Q: What is the starting design, and how does it sit on its target?

A: It is a 123-residue nanobody against an archaeal acylphosphatase-like domain-containing protein, and the predictions give it no settled position on that target. Every structure and outcome here is computed rather than measured, so each verdict on binding is a prediction from a modelled interface.

Q: The target sequence is: MRKAVKIQITGPIQPLFFKRFIKDKADKLNIRGFIREIPTATTDKKIEIFIEGDEPDVNAMAEICKIGPSQSNMRKIEEKTETFQNFRDFKILNN

The nanobody starts as: DVQLVESGGGLVQPGGSLRLSCAASGFTSSIFAEGWFRQAPGKEREFIGAIFPSKGFAFYAVSVKGRFTISRDNSKNTLYLQMNSLRPEDTAVYYCAALLRPVTRGEIKWDYWGQGTLVTVSS

How are the residues numbered and the variants compared?

A: Numbering runs sequentially along each chain, with no antibody scheme. Each round makes one or more swaps in the parent sequence, the best design so far, and is judged against it.

Q: What does V103L, in the binder's CDR3, do?

A: The modelled interface deteriorates. Leucine is a longer hydrophobic side chain than valine, but neither version docks reliably, so there are no contacts to explain the difference. The parent sequence keeps V103.

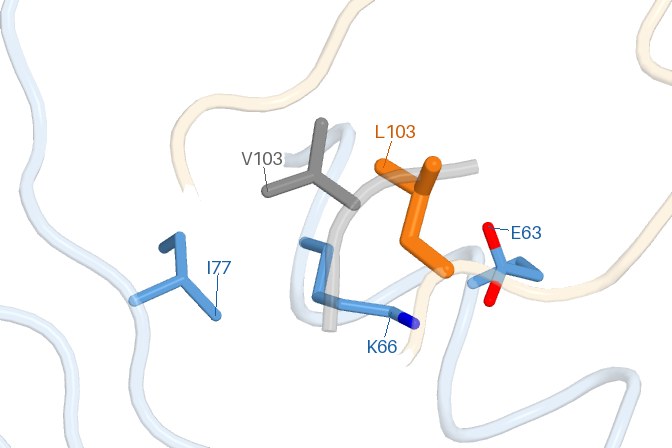
V103L is shown with target E63, K66 and I77, with the old side chain gray, the new one orange and target residues blue. Only one of the repeated predictions is pictured each time, with dashes for its possible hydrogen bonds; the description keeps to bonds found in a majority of the models.

Q: What about V103S+E107I, both in CDR3?

A: The modelled interface improves greatly, and this becomes the parent sequence. The nanobody now takes a definite pose. Its S103 makes backbone hydrogen bonds to target E63 and K66 on a helix, and its hydroxyl bonds to E63 as well. Binder I107, hydrophobic where glutamate was charged, rests against target I77 on a strand. Both look chemically well matched, but they arrive together and neither can take the credit alone.

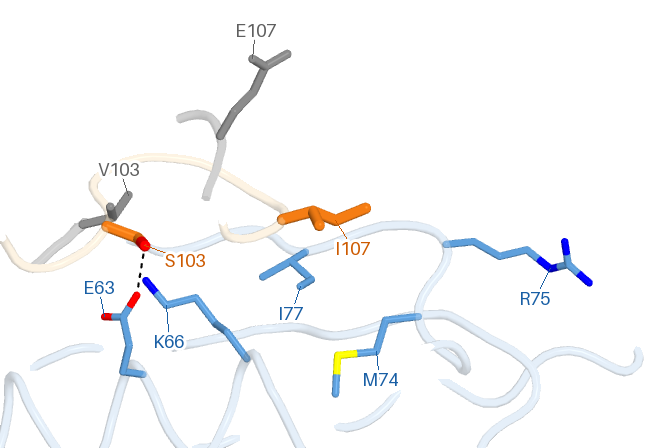
V103S+E107I is shown with target E63, K66, M74, R75 and I77.

Q: How does F52Y+K55H+L99H fare, with two swaps in CDR2 and one in CDR3?

A: It makes the modelled interface deteriorate sharply. In the parent sequence, F52 lies against target A60, E63 and I64, K55 touches target L29 and forms a salt bridge with D57, and L99 meets target E63. The variant has no dependable pose. Adding polar groups at packed positions and giving up lysine's reliable positive charge could each contribute.

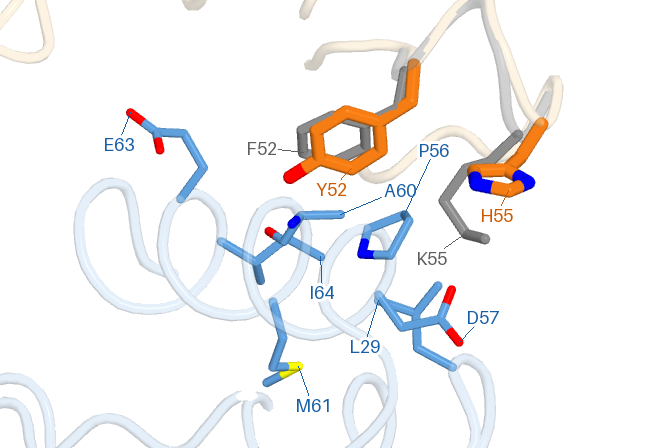
F52Y and K55H are shown with target L29, D57, A60, E63 and I64.

Q: And F32M+F52L+F59G, across CDR1 and CDR2?

A: A large deterioration of the modelled interface follows. Three binder rings go at once: F32 from target N59 and E63, F52 from target A60, E63 and I64, and F59 from target F21, K25, I64 and I67. The nanobody can no longer be placed with confidence. Methionine and leucine lack a flat aromatic face and glycine has no side chain, so lost packing is a likely cause.

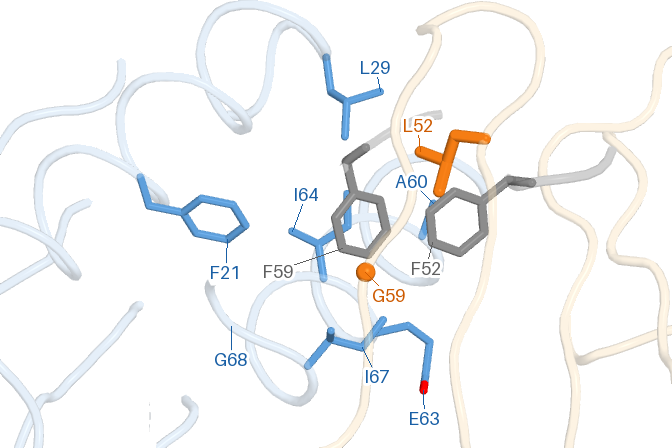
F52L and F59G are shown with target F21, A60, E63, I64 and I67.

Q: What comes of L99D+P102A in CDR3?

A: The modelled interface deteriorates severely. Binder L99 and P102 lean on target E63 and N59 respectively, whereas the variant finds no clear pose. Aspartate would bring a negative charge close to E63, and alanine may loosen a loop that proline holds in shape. This round cannot separate the two effects.

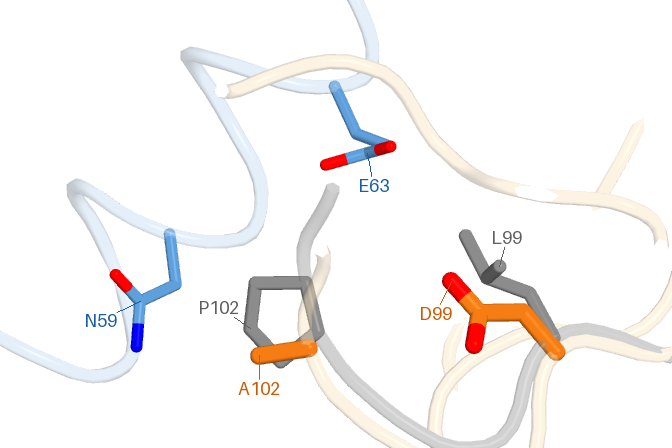
L99D+P102A is shown with target N59 and E63.

Q: What happens with A33L in CDR1?

A: The modelled interface improves, and L33 joins the parent sequence. Alanine has no consistent contact with the target, while leucine reaches target E63. Elsewhere, binder K55 gains packing against target A60, and binder I107 against target M74. The larger side chain may fill spare room and adjust how the loops sit.

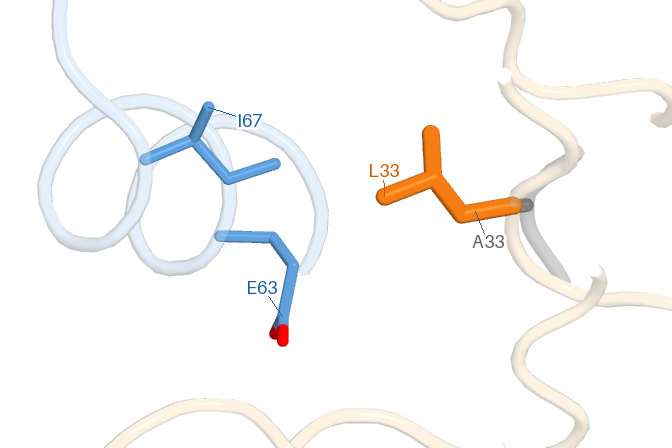
A33L is shown with target E63 and I67.

Q: What does F59Y do in CDR2?

A: The modelled interface deteriorates markedly. The binder's ring still meets target I64 and I67 and now also F21, and framework F37 gains target Q71. However, binder L33 leaves target E63, and binder R45 and E46 lose a backbone hydrogen bond and a packing contact with Q71. The added hydroxyl may suit this hydrophobic patch poorly, though the ring's own contacts do not explain so large a drop.

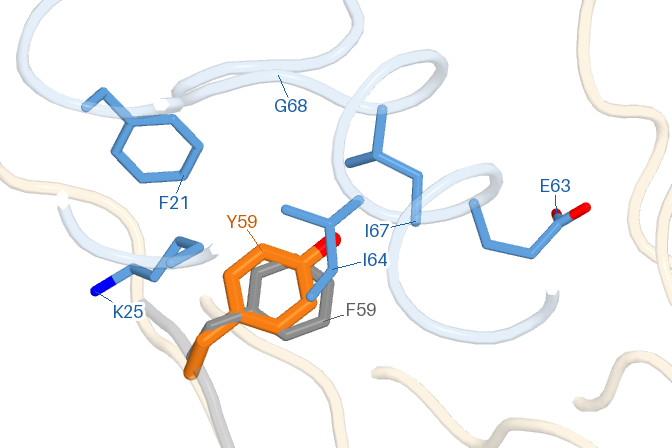
F59Y is shown with target F21, K25, I64 and I67.

Q: How about F32E in CDR1?

A: There is a steep deterioration in the modelled interface. Where phenylalanine covers target N59 and E63, glutamate only grazes N59. Binder L33 and L99 also come away from E63, and binder E46 from target Q71. An acid probably makes a poor substitute for a ring next to the acidic E63.

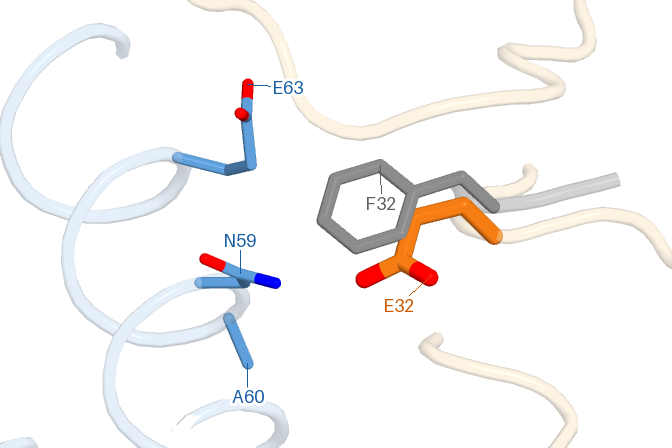
F32E is shown with target N59, A60 and E63.

Q: And F32L at the same position?

A: Here too the modelled interface deteriorates greatly. Leucine touches target N59 and A60 but misses E63. Binder K55 trades target A60 for L29, binder I107 loses target M74, and binder R45 loses its backbone bond to target Q71. Hydrophobicity alone seems insufficient, which suggests that the ring's shape and reach matter. F32 stays.

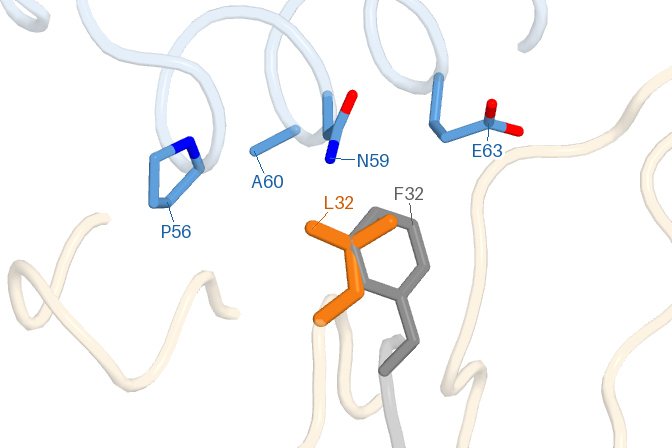
F32L is shown with target P56, N59, A60 and E63.

Q: What is the result of S103T+I107L+I108V, all in CDR3?

A: The modelled interface improves, and all three swaps pass into the parent sequence. Binder T103 keeps serine's hydrogen bonds and adds packing against target K66, plausibly through its extra methyl group. Binder L107 still covers target M74 and I77, while the smaller V108 keeps target K66 and I67 but gives up E63.

Target Q71 changes partners, leaving binder R45 and E46 to pack against F37 and form a hydrogen bond with W110. Binder L33 loses target E63, so that contact appears dispensable. The gain cannot be assigned to any single swap.

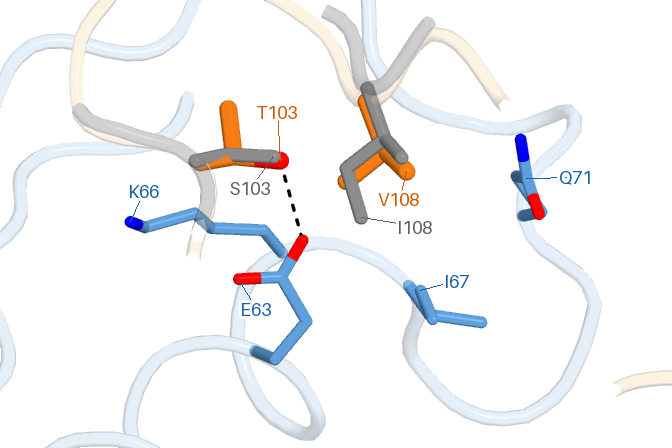
S103T and I108V are shown with target E63, K66, I67 and Q71.

Q: Where does F32D+F57L lead, in CDR1 and CDR2?

A: To a major deterioration of the modelled interface, with a shifted pose. Binder F57 spans target K25, K28, L29 and I64, whereas L57 meets only I67. Binder D32 leaves the site at target N59 and E63 and forms salt bridges with K25 and K28, close to the like charge of D24. Binder F37 and K55 lose packing too. The new salt bridges apparently cannot make up for what goes with the two rings.

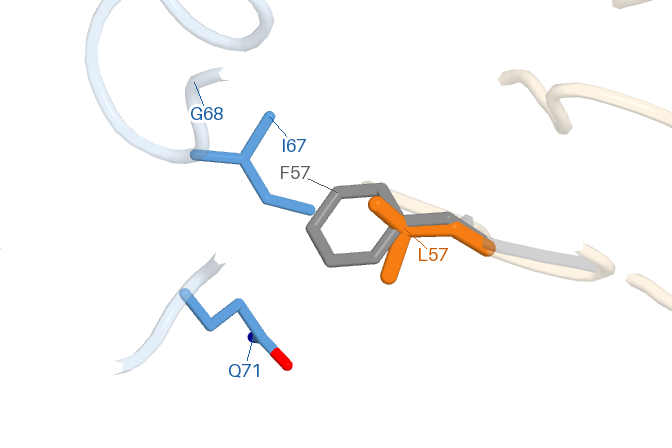
F57L is shown with target I67, G68 and Q71.

Q: What about F52I+V108L, in CDR2 and CDR3?

A: The modelled interface deteriorates heavily. Binder I52 retains target A60 but loses the ring's contacts with E63 and I64, while binder L108 adds target E63 to K66 and I67. Nearby, target A60 gains binder F32 and loses K55, and binder T103 moves its packing from K66 to E63 while adding a hydrogen bond to K66. The missing ring is a plausible cause, although crowding by L108 cannot be excluded.

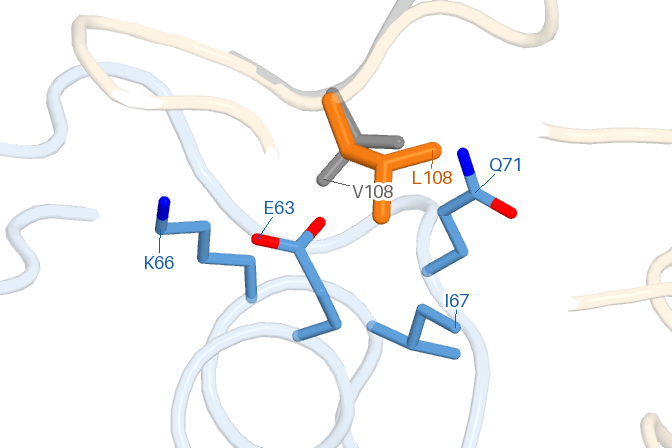
V108L is shown with target E63, K66, I67 and Q71.

Q: How does T103K turn out?

A: With lysine, the modelled interface deteriorates substantially. The backbone hydrogen bonds to target E63 and K66 survive, but the side-chain bond to E63 and the packing on K66 disappear. A positive charge might seem a natural partner for E63, yet no salt bridge forms. The site probably prefers a short hydroxyl-bearing side chain, and target K66 may repel another lysine.

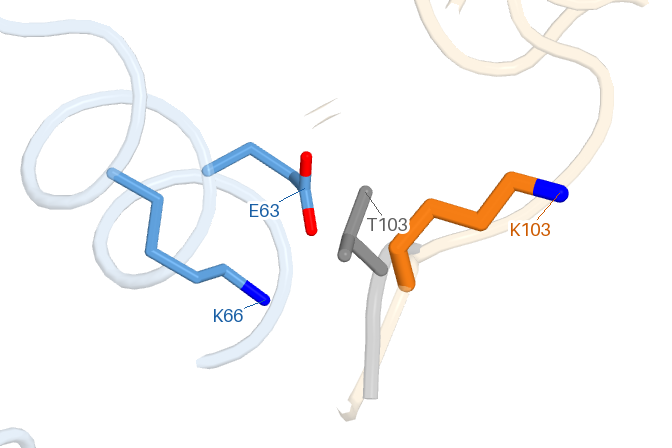
T103K is shown with target E63 and K66.

Q: What follows from F32R+P102H, in CDR1 and CDR3?

A: The modelled interface deteriorates drastically. In the parent sequence both positions touch target N59, and F32 also reaches E63. The variant has no trustworthy pose. Two bulky polar residues may fit badly around N59, but there are no new contacts to confirm that.

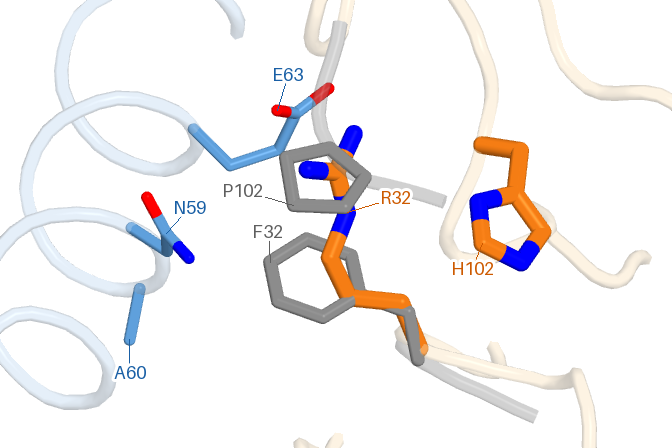
F32R+P102H is shown with target N59, A60 and E63.

Q: And K55Y+F59Y+T103N, in CDR2 and CDR3?

A: Together they make the modelled interface deteriorate by a wide margin. Binder Y55 packs against target L29, D57 and A60 and hydrogen-bonds to the side chain and backbone of D57, but the salt bridge is gone. Binder Y59 exchanges target K25 for F21. Binder N103 keeps only the backbone bonds, and W110 loses its bond to target Q71. F59Y is costly alone in an earlier parent sequence, so it may contribute here, and the shares of the other two are unclear.

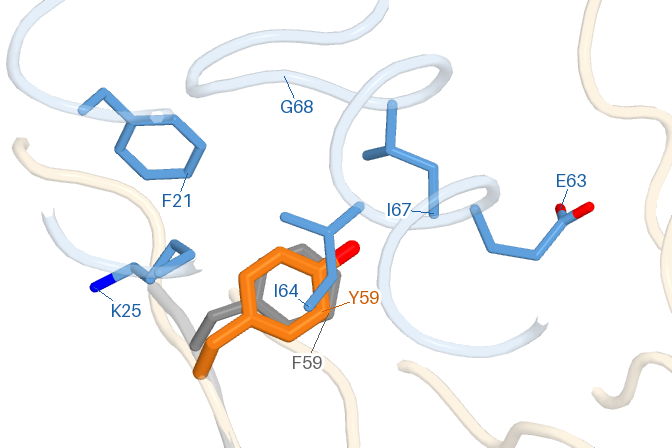
F59Y is shown with target F21, K25, I64 and I67.

Q: What does P102Y do in CDR3?

A: The modelled interface deteriorates strongly. Proline touches just target N59, while tyrosine also meets A62 and E63 and hydrogen-bonds to E79. Yet packing is lost between binder F37 and target Q71, binder K55 and target D57, and binder T103 and target K66. Proline's value may lie in shaping the loop, which extra local contacts do not replace.

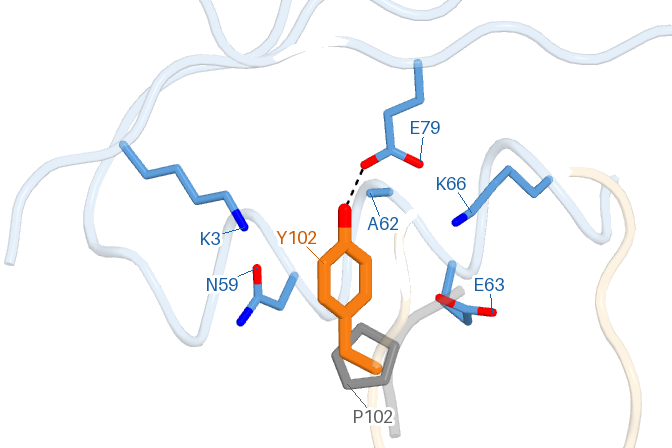
P102Y is shown with target N59, A62, E63, K66 and E79.

Q: Which design ranks highest overall?

A: The one carrying A33L+V103T+E107L+I108V relative to the start. Its modelled interface is greatly improved and confidently placed, though whether it really binds is unknown.

Its sequence is: DVQLVESGGGLVQPGGSLRLSCAASGFTSSIFLEGWFRQAPGKEREFIGAIFPSKGFAFYAVSVKGRFTISRDNSKNTLYLQMNSLRPEDTAVYYCAALLRPTTRGLVKWDYWGQGTLVTVSS

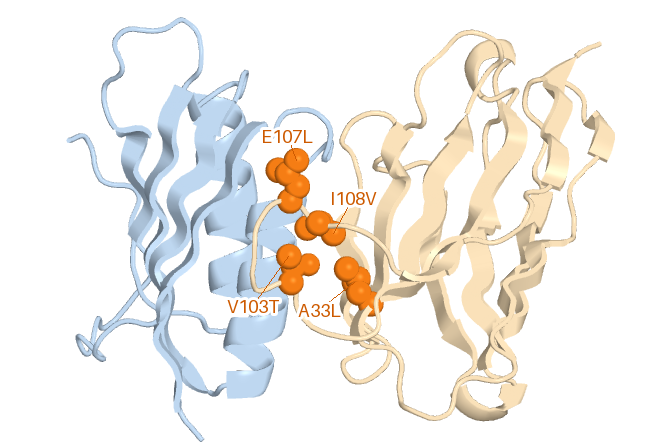
The whole final complex is shown with the target pale blue, the binder pale orange and side chains that differ from the start as orange spheres.

Q: What does this target want from a binder?

A: The predictions favor aromatic packing across its helices: binder F32 on target N59 and E63, F52 on A60, E63 and I64, F57 on K25, K28, L29 and I64, and F59 on K25, I64 and I67. Single swaps support phenylalanine at 32 and 59, while the evidence for 52 and 57 comes only from combinations.

In CDR3, they favor a small hydroxyl-bearing residue at 103 to bond with target E63, and proline at 102. Aliphatic side chains appear to suit binder 99 against target E63, 107 against M74 and I77, and 108 against K66 and I67. Around that core, binder K55 pairs with target D57, binder F37 and W110 hold target Q71, framework F47 meets target I67 and S70, and framework V62 touches target F17.

The predictions disfavor charged or aliphatic replacements for the binder's F32, tyrosine at 59 or 102, and long side chains at 103. They also caution against judging a swap by its new contacts alone, since several variants gain a hydrogen bond or salt bridge while the modelled interface as a whole deteriorates.